# Substitutions in a nanobody against a Copia-like retrotransposable element

The target was a protein sequence from a Copia-like retrotransposable element: MPHSKTEVILTGIDNWDDWQKFVASLIDIDIWEAIKPTNRTQVLLRKPRRPQVSDFNANAQTEVNLSASQVNAFRLARDNWKDSSKEYEQQKTNLVKAKSVIICHVDERLGRYLDQDHDLPAGLTVYL

The starting binder was this nanobody: EVQLVESGGGLVQAGGSLRLSCVASGITISGDTLAWYRQPPGNERDWVATIIRDKTFYADSVKGRFTVSRDNAKNTLYLQMNSLEPEDTATYYCWDLFVDIWGQGTLVTVSS

Backbone model:
Amino acid sequence: MPHSKTEVILTGIDNWDDWQKFVASLIDIDIWEAIKPTNRTQVLLRKPRRPQVSDFNANAQTEVNLSASQVNAFRLARDNWKDSSKEYEQQKTNLVKAKSVIICHVDERLGRYLDQDHDLPAGLTVYL
Amino acid sequence: EVQLVESGGGLVQAGGSLRLSCVASGITISGDTLAWYRQPPGNERDWVATIIRDKTFYADSVKGRFTVSRDNAKNTLYLQMNSLEPEDTATYYCWDLFVDIWGQGTLVTVSS
Repeated sequence: MPHSKTEVILTGIDNWDDWQKFVASLIDIDIWEAIKPTNRTQVLLRKPRRPQVSDFNANAQTEVNLSASQVNAFRLARDNWKDSSKEYEQQKTNLVKAKSVIICHVDERLGRYLDQDHDLPAGLTVYL
Repeated sequence: EVQLVESGGGLVQAGGSLRLSCVASGITISGDTLAWYRQPPGNERDWVATIIRDKTFYADSVKGRFTVSRDNAKNTLYLQMNSLEPEDTATYYCWDLFVDIWGQGTLVTVSS
């Protein structure tokens, strides 16, 4: 290996800032921006609900009961749902990777307090 | 907390116009399938309009009179309602189909 990075293992508040910079360098940027303690605006994707025919006409049981405009809306909504589901699954994968990075860089003696009174990224605690 | 909040309803004369807003918080609505529904007094909720990406779809009863749009920077869905008729009287709801979240509604009353 021509180059190695200095790992930072979280041991307490004294190395919190250094630890955050280190783990942020290993985590997908969109994930880190969403889970970091200073996040004010970034939100994580939620699992998208699959569209149903009844969303476009409460009395419709199948597509044949929909008007042309309603059929077009339903079909495009379903395509959009497929695309958004792919994005959600990618985010889910990236969150698992981020969790692994964080857990692997916390001192074992602190690990038993991860979901208690620790200054961890708030969004991450939801996923741990 | 995830919320959708409608506003802009009120009393308007037939032939008039209103612009409804639906502000989202706790989620980003850019890319979601979003819709407007309305519930006339004593009736079921009816689909009004849907926006998906750059495409819009309308119920036949509102085509040419209503325009749905979204401002992703403001995380806001809009419904521009023109040439209002007494039959448009309803509580109007915005809905994010992907997260299955409804707003509380805003009342539109169209007087003859």

The site combined a helical face of the target, from S69 to E87, with the loop around R46 and R49 and the nearby D55 and F56. The binder's CDR2 lay along that face, CDR1 hydrogen-bonded to target N80, and CDR3 reached the loop. Numbering ran sequentially along each chain, without an antibody scheme.

All structures and binding outcomes were computed rather than measured. Each variant was built on and compared with the best design so far, which I call the template.

1. With F57L, the binder was expected to bind more tightly. In CDR2, leucine lay against target N72, A73 and L76, just as phenylalanine had. Around it, binder W47 gained contact with target S69 and A73, while binder T50, I52 and R53 lost some packing. The smaller side chain may have let the framework settle against the helix. This variant became the template.

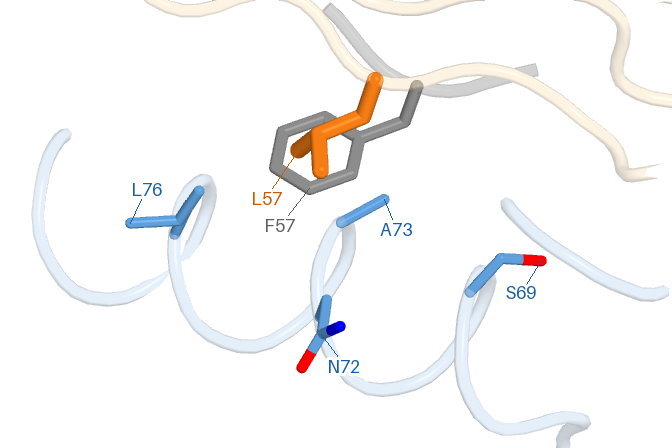
F57L is shown beside target S69, N72, A73 and L76, with the old side chain gray, the new one orange and target residues blue. Dashes in these pictures mark polar contacts in a single prediction; the text follows the consensus of the predictions, so the two can differ.

2. With G26F/F98Y, the modelled complex seemed more loosely bound. Position 26 in CDR1 only grazed the target, before and after. In CDR3, tyrosine kept the phenylalanine's contacts with target P48, R49, N80, W81 and S84, and added hydrogen bonds to N80 and W81. Burying a hydroxyl can cost more than its bonds repay, though either substitution could have been responsible.

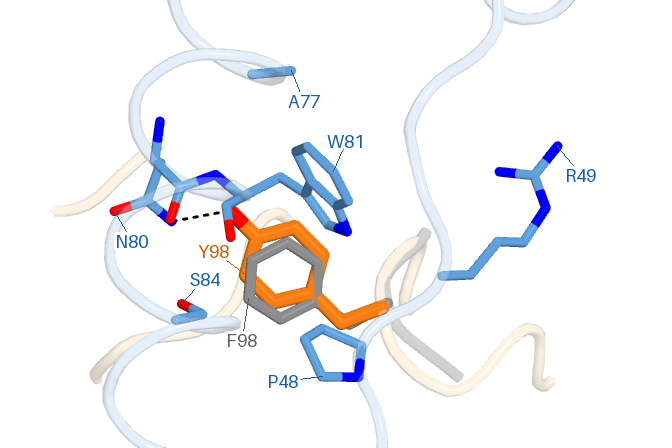
F98Y is shown among target P48, R49, A77, N80, W81 and S84.

3. When I52V/L97N was applied, predicted binding went down. Valine in CDR2 still met target L76 and N80 but no longer reached A77. Asparagine in CDR3 traded the leucine's contacts with target D55 and F56 for one with P51. A polar amide may have been a poor match for that proline, but the two effects could not be separated.

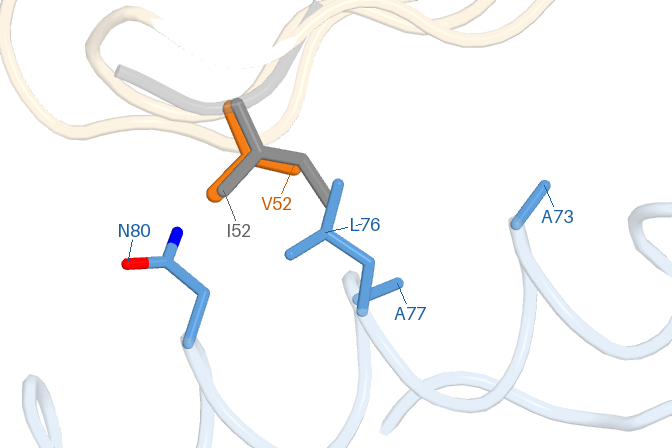
I52V is shown with target A73, L76, A77 and N80.

4. With F98Y/V99I, the binder was expected to bind less tightly. In CDR3, isoleucine rested on target R46, which valine had only brushed, and tyrosine again added hydrogen bonds, here to target A77, N80 and W81. Both variants carrying F98Y had now lost ground, which suggested, without isolating it, that this pocket preferred a ring with no hydroxyl.

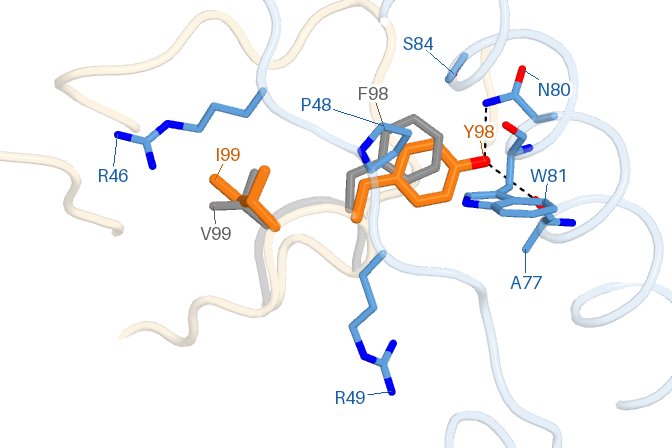
F98Y/V99I is shown with target R46, P48, R49, A77, N80, W81 and S84.

5. With L57V/L97G, the modelled complex seemed more tightly bound. Valine kept target N72 and A73 and exchanged L76 for S69. Glycine gave up the leucine's packing against target D55 and F56 and only skimmed R49. The contacts did not readily explain the gain, although less bulk may have eased the fit. Both substitutions entered the template.

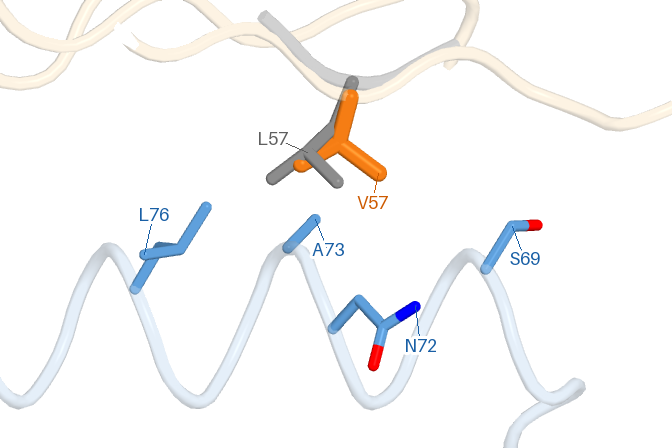
L57V is shown beside target S69, N72, A73 and L76.

6. When I52A was applied, predicted binding went up. Alanine touched target L76 and N80 as isoleucine had, and its binder neighbour R53 gained a hydrogen bond to target S84 and a salt bridge to target E87. My reading was that the shorter side chain let CDR2 seat itself better along the helix. I52A was carried forward.

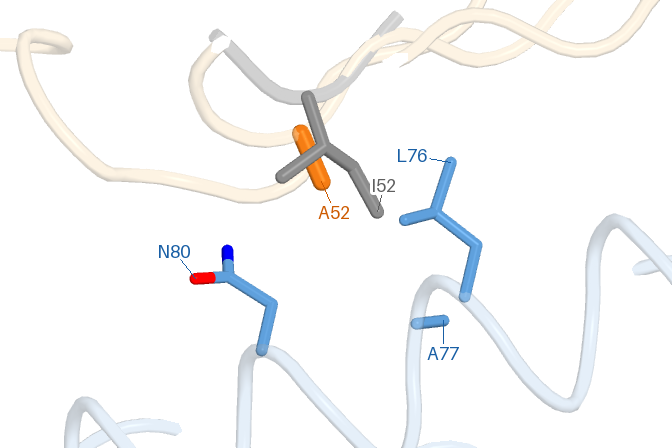
I52A is shown beside target L76, A77 and N80.

7. With D100G, the binder was expected to bind about as tightly. The CDR3 aspartate had formed a salt bridge with target R49, which glycine hardly reached. Ion pairs compete with water, so this one may have been worth little, or new packing between binder Y37 and target D55 may have compensated. The template kept D100.

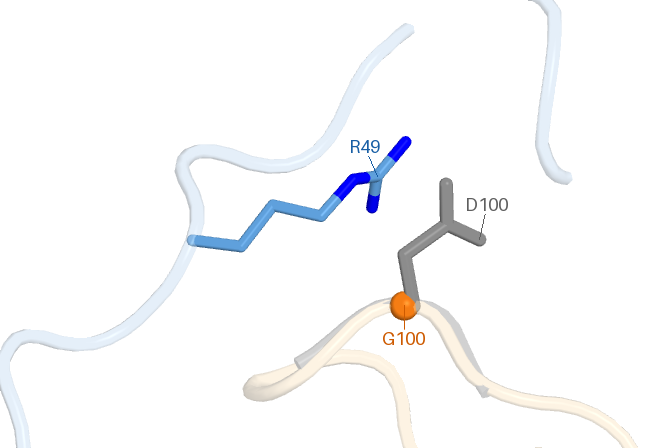
D100G is shown with target R49.

8. With G97P, the modelled complex seemed far more loosely bound. The backbone hydrogen bond that position 97 by now made to target R49 survived, but binder I27, T28 and D32 all lost hold of target R46. Proline restricts the backbone, and it may have reshaped CDR3 enough to disturb the adjacent CDR1.

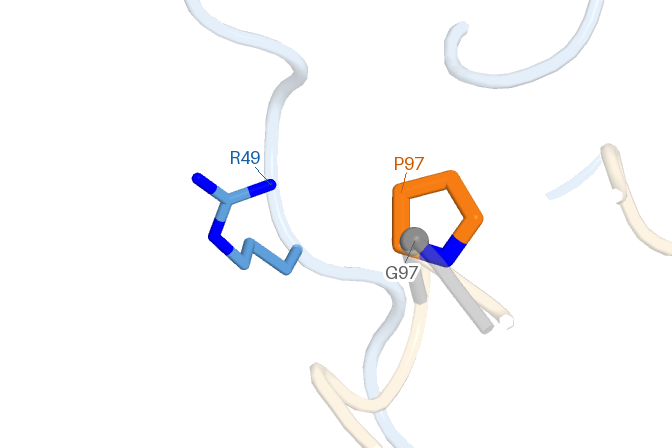
G97P is shown with target R49.

9. When T56V was applied, predicted binding stayed flat. Threonine and valine alike sat at the edge of contact with target L76, so exchanging a hydroxyl for a methyl at this CDR2 position probably changed little at the interface. The template kept T56.

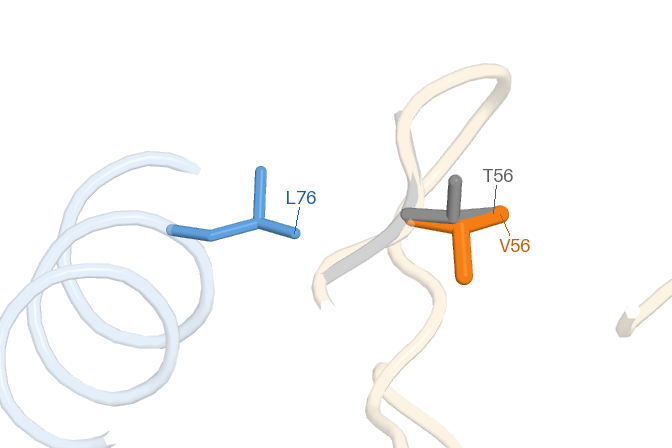
T56V is shown near target L76.

10. With R53Y/G97D, the binder was expected to bind less tightly. Tyrosine in CDR2 gave up the arginine's links to target S84 and E87, instead lying against L76 and hydrogen-bonding to D79, N80 and D83. Aspartate in CDR3 gained a salt bridge to target R49 but sat close to the negative target D55. Either the lost ion pair or the new repulsion could have outweighed the gains.

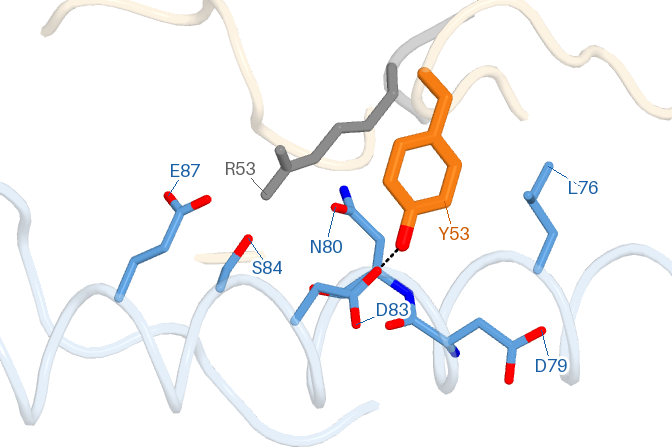
R53Y is shown with target L76, D79, N80, D83, S84 and E87.

11. With Y58N, the modelled complex seemed about as tightly bound. Both residues made only glancing contact with target S69, so the CDR2 ring apparently contributed little. The template was unchanged.

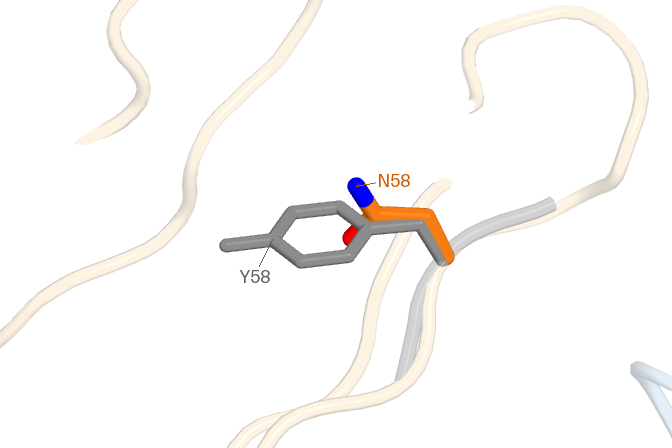
Y58N is shown with no target residue close enough to be drawn.

12. When W95G/D100E was applied, predicted binding went down sharply. Glutamate preserved the salt bridge to target R49, whereas glycine lost the tryptophan's packing against target D55. Binder I27 and T28 also let go of target R46. Removing a large ring that may have braced CDR3 was the likelier cause, though it was never tested alone.

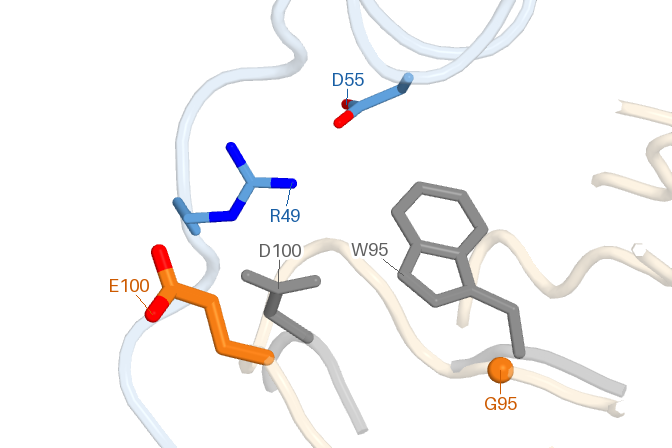
W95G/D100E is shown with target R49 and D55.

13. With T33I, the binder was expected to bind far less tightly. The CDR1 threonine had touched target A77 and hydrogen-bonded to target N80. Isoleucine touched both but could not make that bond, and binder G31 and R53 lost their own bonds to N80 too. The small hydroxyl-bearing side chain thus appeared to support a whole polar network.

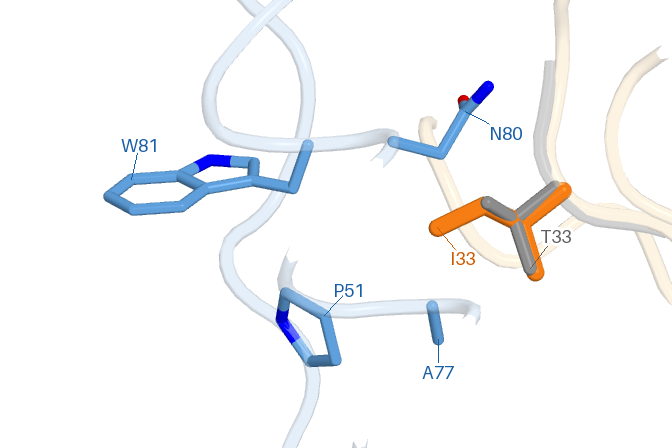
T33I is shown among target P51, A77, N80 and W81.

14. With T33D/K55E, the modelled complex seemed far more loosely bound. Aspartate retained the contact with target A77 and the bond to N80, and glutamate in CDR2 lay on target L76 as lysine had, so the contacts did not explain the drop. One possibility was the cost of burying a charge at position 33, though the charge reversal at 55 could also have mattered.

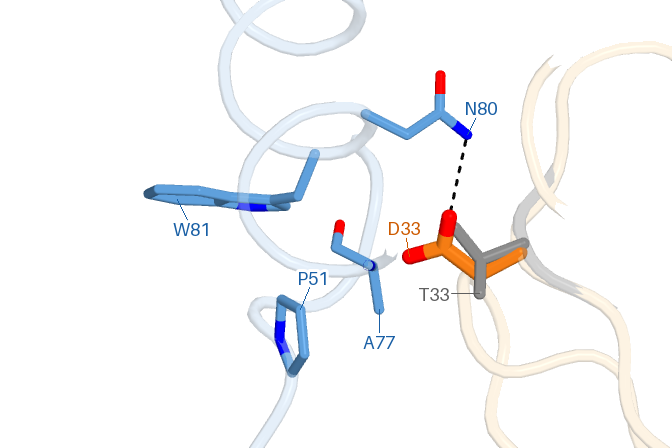
T33D is shown among target P51, A77, N80 and W81.

15. When K55A/V57N was applied, predicted binding stayed flat. Alanine still reached target L76, while asparagine kept target N72 and A73 and lost L76. Neither the lysine's charge nor a strictly hydrophobic residue at 57 seemed essential. The pair was not carried forward.

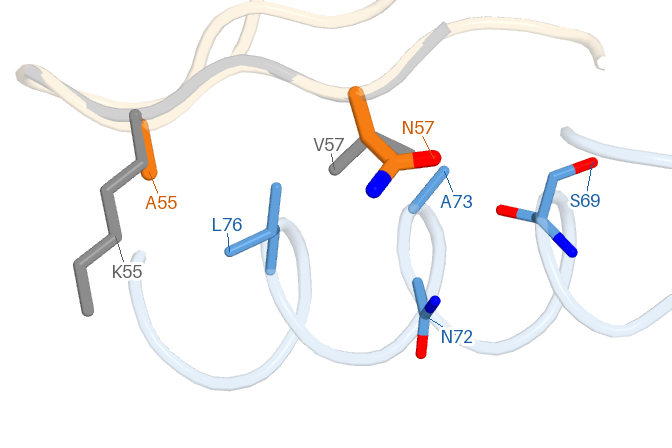
K55A/V57N is shown beside target S69, N72, A73 and L76.

16. With A59T, the binder was expected to bind about as tightly. This CDR2 position scarcely met target S69 with either side chain, and the added hydroxyl found no steady partner on the target. The template stayed as it was.

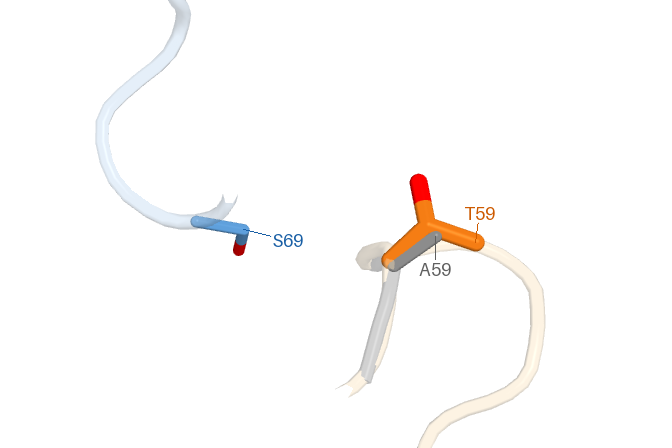
A59T is shown near target S69.

The best design overall was variant 6, which carried I52A/F57V/L97G relative to the start. It was predicted to bind far more tightly than the starting nanobody, with a confidently modelled interface.

Its sequence was: EVQLVESGGGLVQAGGSLRLSCVASGITISGDTLAWYRQPPGNERDWVATIARDKTVYADSVKGRFTVSRDNAKNTLYLQMNSLEPEDTATYYCWDGFVDIWGQGTLVTVSS

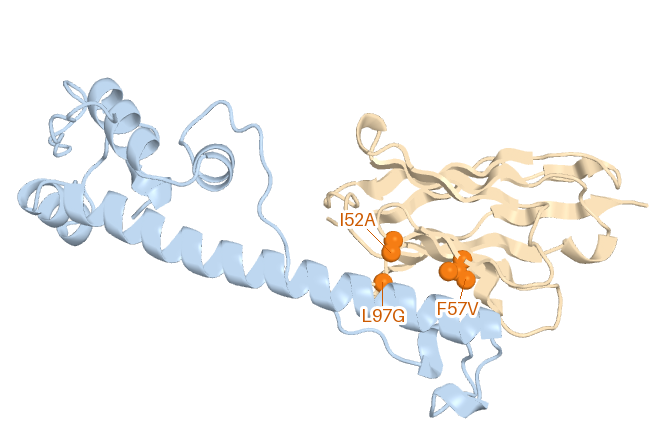
The final complex is shown with the target pale blue, the binder pale orange and the side chains that differ from the start as orange spheres.

So what did this target want from a binder? The predictions favored a hydrogen-bond network around target N80, supplied by binder T33, R53 and the G31 backbone, with the arginine also reaching target E87. Along the helix they favored modest bulk, with alanine at binder position 52 and something smaller than phenylalanine at 57, beside the framework's W47. In CDR3, the favored design had flexible glycine at 97 between the aromatic W95 and F98, although the evidence for those rings came from paired substitutions.

Binder positions 56, 58, 59 and 100 tolerated the single changes tried. The predictions argued most clearly against isoleucine at 33 and proline at 97, and more tentatively against negative charge at either position, tyrosine at 98 or the loss of W95. On this surface, they tended to reward an easier fit over additional hydrogen bonds.